# An antibody Fv against phosphoribosyl-AMP cyclohydrolase

A loop threonine, held between the antibody's heavy and light chains, marks this site on phosphoribosyl-AMP cyclohydrolase from Ignicoccus hospitalis. Every structure and binding outcome here is computed rather than measured.

Target sequence: MMRVSEEEAKRIAERLNYRWPDRTVVAVAQEYKSGKVLMVASMNKEAVIKTLTTGIVHYWSKSRKELWVKGATSGHVQVLEKFYYDCDADSVLLVVRQASLIACHEGYRSCFHYKVEEGGVKVEEPSYE

Starting Fv: VH: QVQLQESGPGLVKPSETLSLTCTVSGFSISDNYLHWVRQAPGKGLEWLGVIVLSRLAFYNTPFTSRLTISVDTSKNQFSLKLSSVTAADTAVYYCARPYNSGFKHWGQGTLVTVSS VL: EIVLTQSPDFQSVTPKEKVTITCRASQSVGKNLHWYQQKPDQSPKLLIKHASTLVSGIPSRFSGSGSGTDFTLTINSLEAEDAATYYCQQDLFKPVTFGQGTKLEIK

This is the structural model for those sequences.
């Protein structure tokens, strides 16, 4: 689990470029063991700070205008292992531990199971449990 | 084995603070999701909130200004405080724990009556 | 908030018959729907989790089905001890919500 002080979290959050609507960055969650991309969502400055200070991933819900923690009620939060940001600082990669791969949320799509092939679209069954 | 048990006063005066403790055994509260749920007499179940991994509390919207959920890891306990109570807060209060989703473990429940 | 609407609210049933209780969610909850039995003066008891997974120790006459918005709890060959109130519950979205309950009585 990765955690930093509130002071350090604020310094890191200030380095990001919140260029998207609601002053957000794009957040990609990746499962630490498998390397599987789990979801794409949004984070505002507060979400970044809380993620870094608690070690529990917080997203910003553009539709509900609030912070959101995936799995808080179902018992499957995303525990932060590593935090990266890209060279434009407008996207972050969250390497996480997650007990379940069920990942539907507000904002950007997170369930990547529609595969495009030469013959058309194949639906891959989600592998979770 | 896993056990949860609520404790606290059964009678609370209006406008005062309702305070309950759930004592747990068979698991660590630091690794768990611990909920409070209540049931008014003759009514259905109402979720109050959760404390996640002893770090973050989330509350049902009507209670955000009045409800605090907290932990005491040294006593393996978590607690509920509900301020400014009225007769509408009369209910059986349960602590509950999910196990791979769904509330598998419940306390026995404790009735709290709000009356002058 | 996700509203769960159960049907029926109340049913008086004969032992050995099949009972079906439905739960409709106001929006999709996937398979994050759970069923509970509650007898008077007792805590709720988890019967079915994730729409269809029977909890260890629950009799096999109980089964669940559905996904998304429409869910069913079935009791095959009702027994007298099954007289209780039954609740559905979703935990995909905050706040956690319960259906209003379905009370079963034995004729």
């Amino acid at each position: 689990m990765m955690r930093v002080s509130e002071e350090e979290a604020k310094r890191i959050a200030e380095r990001l470029n919140y260029r998207w609507p609601d002053r957000t960055v794009v957040a990609v969650a990746q499962e630490y063991k498998s390397g599987k991309v789990l979801m794409v969502a949004s984070m505002n400055k507060e979400a970044v700070i809380k993620t870094l200070t608690t070690g529990i991933v917080h997203y910003w819900s553009k539709s509900r205008k609030e912070l959101w923690v995936k799995g808080a009620t179902s018992g499957h939060v995303q525990v932060l292992e590593k935090f990266y940001y890209d060279c434009d600082a407008d996207s972050v990669l969250l390497v996480v531990r997650q007990a379940s791969l069920i990942a539907c949320h507000e904002g950007y799509r997170s369930c990547f199971h529609y595969k495009v092939e030469e013959g058309g679209v194949k639906v891959e069954e989600p592998s979770y449990e | 084995q896993v056990q949860l048990q609520e404790s606290g006063p059964g009678l609370v005066k209006p406008s005062e603070t309702l305070s309950l403790t759930c004592t747990v055994s068979g698991f660590s509260i630091s690794d768990n999701y611990l909920h409070w749920v209540r049931q008014a007499p003759g009514k259905g179940l109402e979720w109050l909130g959760v404390i996640v991994l002893s770090r973050l509390a989330f509350y049902n919207t009507p209670f955000t200004s009045r409800l605090t959920i907290s932990v005491d890891t040294s006593k393996n306990q978590f607690s509920l405080k509900l301020s400014s109570v009225t007769a509408a807060d009369t209910a059986v209060y349960y602590c509950a724990r999910p196990y791979n989703s769904g509330f598998k473990h419940w306390g026995q429940g404790t009735l709290v009556t709000v009356s002058s | 908030e996700i509203v769960l609407t159960q049907s029926p609210d109340f049913q008086s049933v004969t032992p050995k018959e099949k009972v079906t209780i439905t739960c409709r969610a106001s929006q999709s909850v996937g398979k994050n729907l759970h069923w509970y039995q509650q007898k008077p003066d007792q805590s709720p008891k988890l019967l079915i989790k994730h729409a269809s997974t029977l909890v260890s120790g629950i009799p096999s006459r109980f089964s669940g089905s559905g996904s998304g918005t429409d869910f069913t709890l079935t009791i095959n060959s009702l027994e007298a001890e099954d007289a209780a109130t039954y609740y559905c519950q979703q935990d995909l979205f905050k706040p956690v919500t319960f259906g209003q309950g379905t009370k079963l009585e034995i004729k």

Binder residues carry H: or L: for the heavy or light chain, and target residues have no prefix. Numbering runs sequentially along each chain, without an antibody scheme.

At the start, H:W47, L:D91, L:K94 and L:V96 surround that threonine, T73. H:Y33 lies further along the same loop, while CDR-H2 reaches M1, R3, T54, I56, V69 and A72. Each design is made from the running best and compared with it.

## CDR-H1 and its neighbouring loops

Will H:Y33F + L:F93S let the binder engage the target more strongly? No, far less strongly in the prediction. H:Y33 rests against G75 and V77 and hydrogen-bonds to the V77 backbone, while L:F93 in CDR-L3 only grazes T73. The variant has no reliable bound arrangement. Losing the tyrosine hydroxyl, the light-chain ring or both could be responsible.

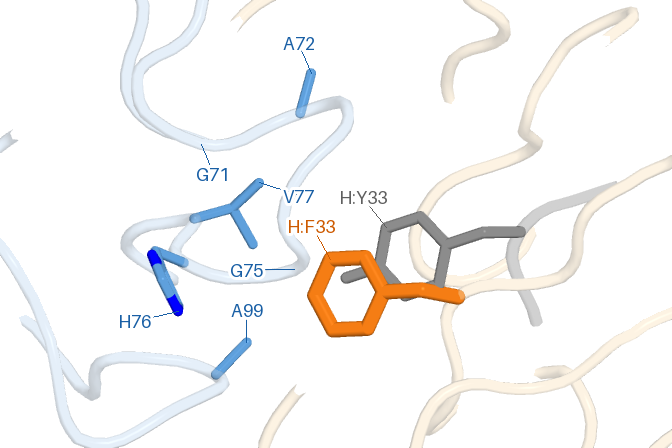
H:Y33F near target G75 and V77, with the old side chain gray, the new one orange and target residues blue. Here and below, any dashes link polar atoms that lie close in one sampled model; the discussion ignores those that don't recur across predictions.

Is H:Y33F + H:F58L affinity-enhancing, affinity-reducing or affinity-neutral? It is predicted to be about neutral, and is not kept. H:F33 still touches G75 and V77 but cannot form the hydrogen bond. In CDR-H2, H:L58 keeps V69 and loses A72. The backbone bond between L:D91 and S74 also goes, while H:V52 gains I56 and H:L56 gains target H58 and V69. These gains may offset the losses.

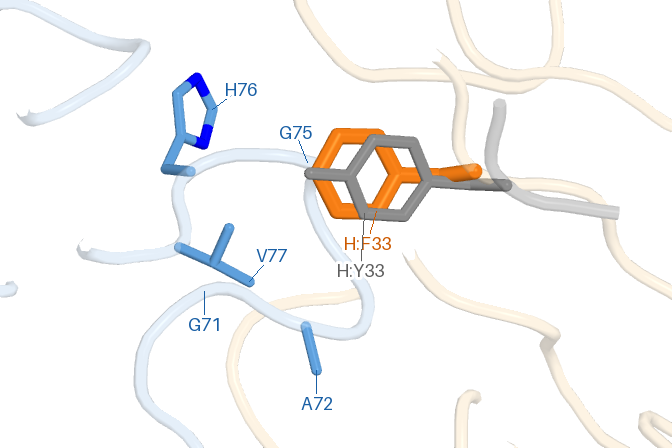
H:Y33F beside target A72, G75 and V77.

Is H:Y33F + H:R55P predicted to strengthen or weaken binding? To weaken it greatly. H:R55 in CDR-H2 lies against M1 and R3 and hydrogen-bonds to the T54 backbone. With both it and H:Y33 replaced, the binder cannot be placed with confidence. Proline may distort CDR-H2, though its effect is not isolated.

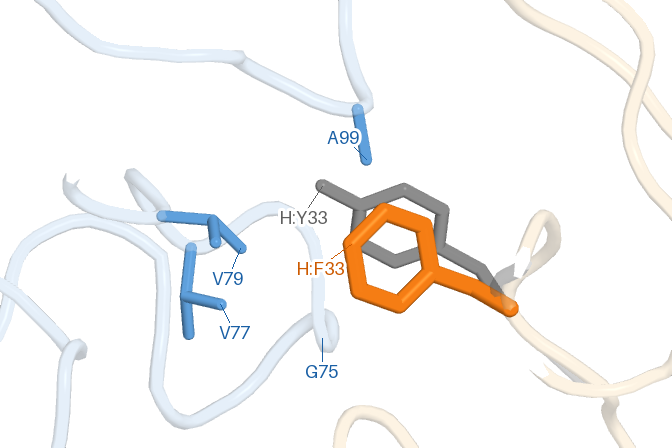
H:Y33F near target G75, V77 and V79, with the old binder laid onto the new pose.

## The light chain at T73 and S74

After L:K31R + L:D91N, does predicted binding go down? No, it goes up, and this design becomes the running best. In CDR-L1, L:K31 has no lasting contact, whereas arginine brushes target H105 and Y128. In CDR-L3, L:N91 keeps the backbone hydrogen bonds to T73 and S74 and the packing against S74, but no longer packs against T73. A neutral amide may suit this uncharged stretch better than a carboxylate, which is costly to bury, but either substitution could supply the gain.

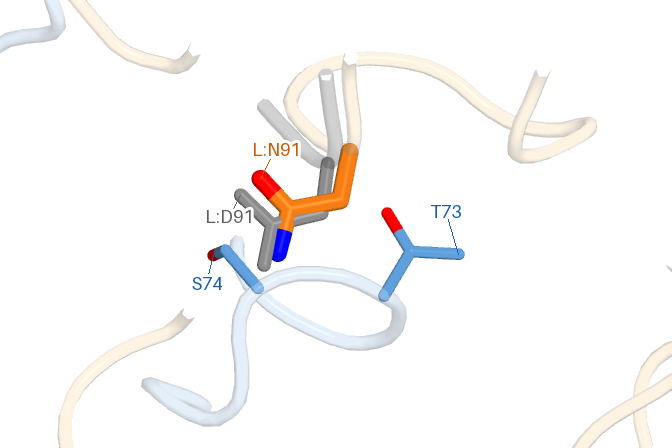
L:D91N beside target T73 and S74.

## CDR-H2 near the target's N-terminus

What does H:R55D + H:S101Q do to binding? It severely impairs modelled binding. Beforehand, H:R55 touches M1, R3 and I56, and H:S101 in CDR-H3 skims S74 and H76 of the target. Afterwards, no dependable complex emerges. Aspartate might be expected to complement the positive R3, but that charge argument fails to anticipate the result for this pair.

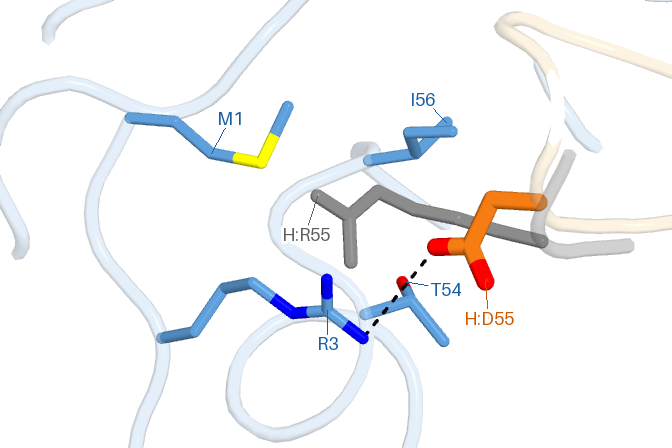
H:R55D among target M1, R3, T54 and I56.

Will H:V52I + H:R55A let the binder engage more strongly? No, it is expected to engage far less strongly. H:V52 sits against A72 and H:R55 against M1, R3 and I56, but the placement of their replacements is uncertain. Isoleucine might crowd A72 just as alanine gives up the arginine's reach.

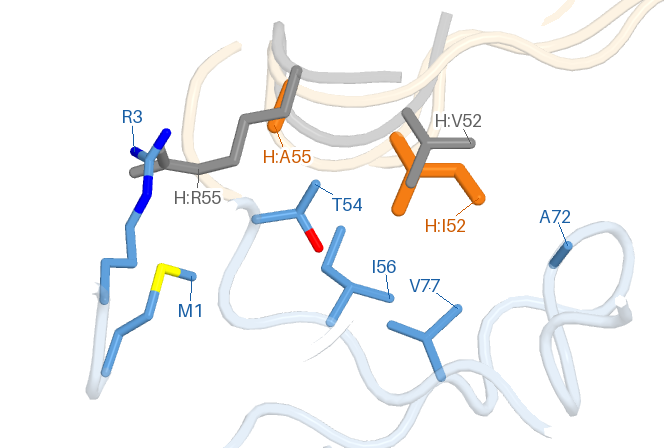
H:V52I + H:R55A with target M1, R3, I56, A72 and V77.

How would you categorise the effect of H:R55V on affinity? As strongly affinity-reducing in the prediction. The arginine's contacts with M1, R3 and I56 give way to an unreliable pose, and here a single substitution is responsible. Valine branches close to the backbone and may fit this loop poorly.

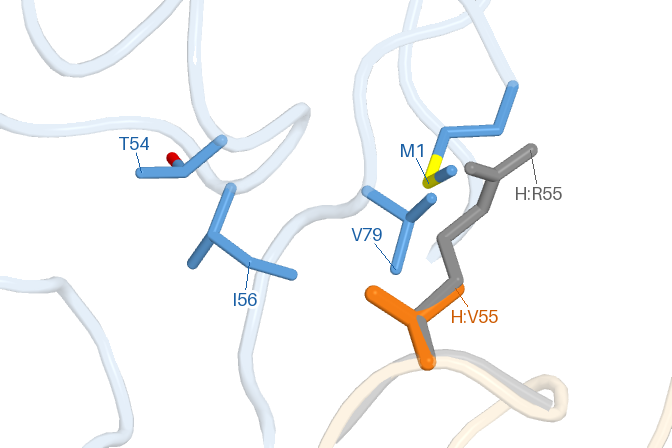
H:R55V near target M1, T54 and I56, with the old binder superposed on the new pose.

## Around the loop from A72 to V77

Is H:Y33F + L:P95V predicted to strengthen or weaken binding? To weaken it sharply. The hydroxyl that bonds to the target backbone is removed, and no trustworthy pose remains. L:P95 has no persistent target contact, so any contribution from it is probably indirect, perhaps through the shape of CDR-L3.

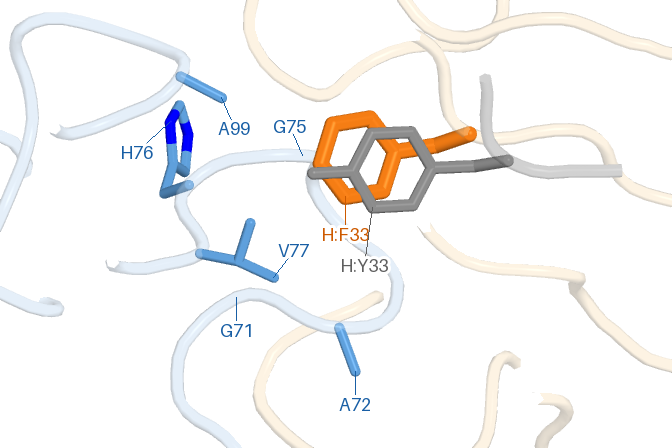
H:Y33F with target G71, A72, G75, H76 and V77.

Does computed binding fall after H:P98L + L:N32Y? No, it rises, and both substitutions join the running best. In CDR-H3, H:P98 makes no consistent contact, whereas leucine reaches S74. L:N32 only grazes S74 and H105 of the target, while tyrosine lies against both and against H76. Elsewhere, H:Y33 gains A72, H:L56 gains target H58 and L:H50 gains Y128, although H:L53 loses I56. The larger side chains plausibly fill space around S74, but their contributions cannot be separated.

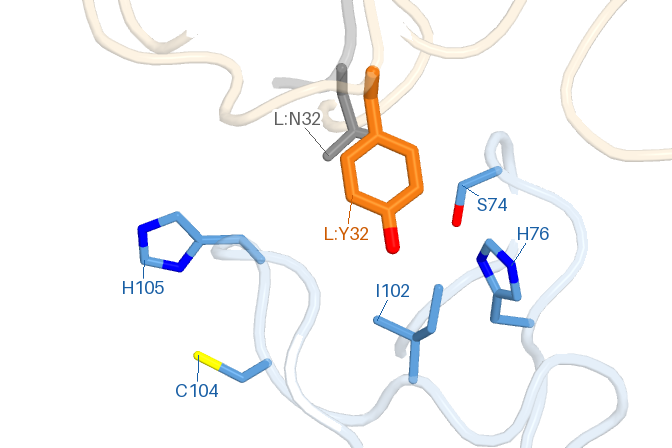
L:N32Y beside target S74, H76, I102 and H105.

What does H:L98Y + L:H50I do to binding? It impairs predicted binding. H:Y98 touches G75 as well as S74, and L:I50 in CDR-L2 keeps the contact with Y128. L:Y32 gains I102 and L:F93 gains target H105, but H:Y33 loses A72 and the backbone bond between L:N91 and S74 disappears. The bulkier ring may nudge the target loop out of position.

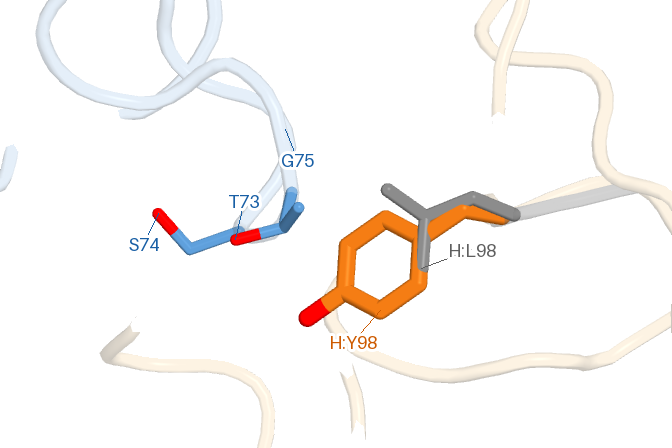
H:L98Y next to target T73, S74 and G75.

## CDR-H2 beside V69

Will H:F58Q let the binder engage the target more strongly? Yes, slightly more strongly in the model, and it is carried forward. Phenylalanine touches V69 and A72. Glutamine keeps only V69, which H:L56 now also reaches. Leucine at H:58 comes with the same shift, so removing the ring may let its neighbour settle against the target.

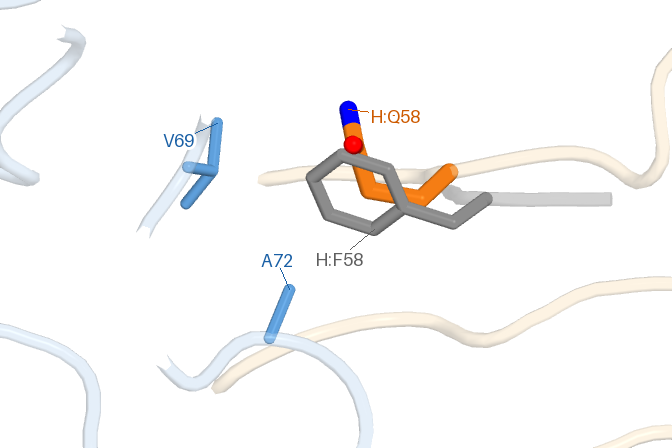
H:F58Q beside target V69 and A72.

## The central loop and the N-terminal edge

Is H:Y33Q + H:L98Q affinity-enhancing, affinity-reducing or affinity-neutral? It is computed to be heavily affinity-reducing. H:Y33 now covers A72, G75 and V77 and hydrogen-bonds to the backbones of G75 and V77, while H:L98 rests on S74. The variant finds no convincing pose. Flexible, polar glutamines probably replace these aromatic and aliphatic surfaces poorly, though either change could dominate.

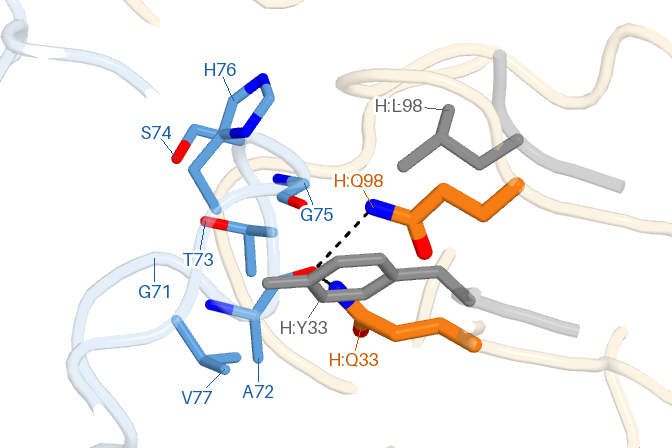
H:Y33Q + H:L98Q along target residues G71 to V77.

Is H:R55Y + L:N91S predicted to strengthen or weaken binding? To weaken it greatly. In the running best, H:R55 meets M1 and R3. L:N91 packs against T73 and bonds to its backbone, while its own backbone bonds to T73 and S74. Neither replacement can be placed reliably. Serine may be too short to do the amide's job, or tyrosine may fit CDR-H2 badly.

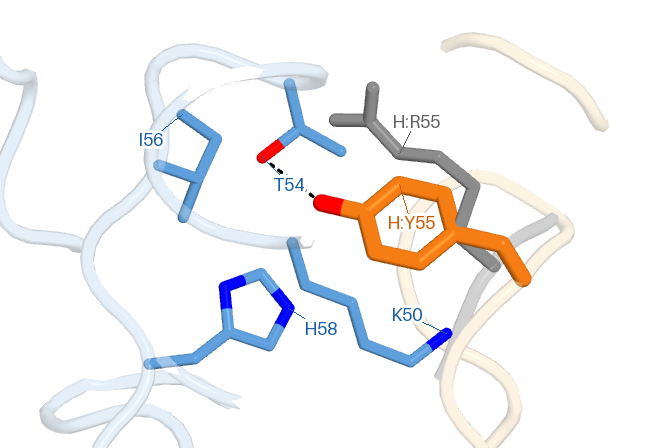
H:R55Y near target K50, T54, I56 and H58, with the old binder overlaid on the new pose.

After H:R55A, does predicted binding go down? No, it stays about level, and the running best is unchanged. Alanine gives up M1 and R3 and only brushes T54 and I56. It also removes a positive charge near R3, which may repay the lost packing. This casts suspicion on H:V52I in the earlier pair, although the binder has since changed and may now depend less on the arginine.

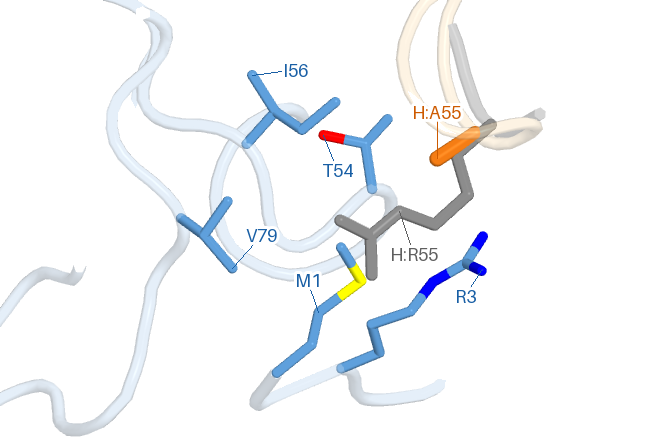
H:R55A among target M1, R3, T54 and I56.

## The whole interface

The overall best design carries H:F58Q + H:P98L + L:K31R + L:N32Y + L:D91N. It is predicted to bind far better than the start, and its interface is modelled with confidence.

Final Fv: VH: QVQLQESGPGLVKPSETLSLTCTVSGFSISDNYLHWVRQAPGKGLEWLGVIVLSRLAQYNTPFTSRLTISVDTSKNQFSLKLSSVTAADTAVYYCARLYNSGFKHWGQGTLVTVSS VL: EIVLTQSPDFQSVTPKEKVTITCRASQSVGRYLHWYQQKPDQSPKLLIKHASTLVSGIPSRFSGSGSGTDFTLTINSLEAEDAATYYCQQNLFKPVTFGQGTKLEIK

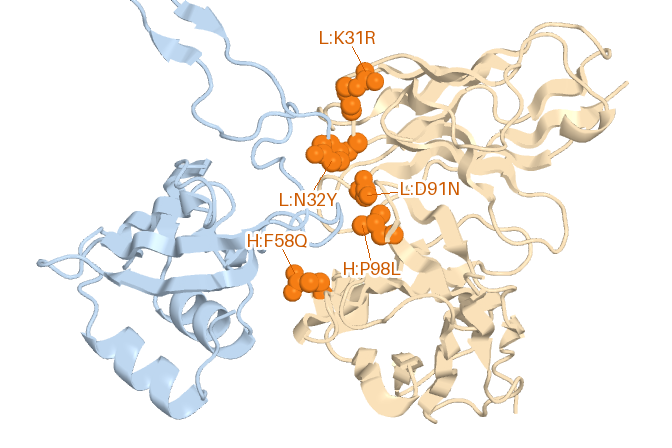
The final complex, with the target pale blue, the binder pale orange and side chains that differ from the start as orange spheres.

The predictions favor a binder that encloses the target loop from A72 to V77 and hydrogen-bonds to its backbone. Tyrosine at H:33 supplies both packing and bonding, while H:W47, L:K94, L:V96 and a neutral asparagine at L:91 surround T73. Around S74, they favor leucine at H:98 together with tyrosine at L:32. The evidence for L:N91 is likewise shared with L:R31. Near V69, glutamine at H:58 offers a small advantage alongside the hydrophobic H:L56.

At H:55, the predictions accept arginine or, in the final background, alanine, and they disfavor valine where it is tried. Pairs that put proline, aspartate or tyrosine there also fare poorly. Other changes to avoid, all judged in pairs, are enlarging H:V52 or H:L98, putting glutamine at H:33 and H:98, shortening L:N91, and replacing L:F93 or L:P95. No design lacking the H:Y33 hydroxyl improves predicted binding.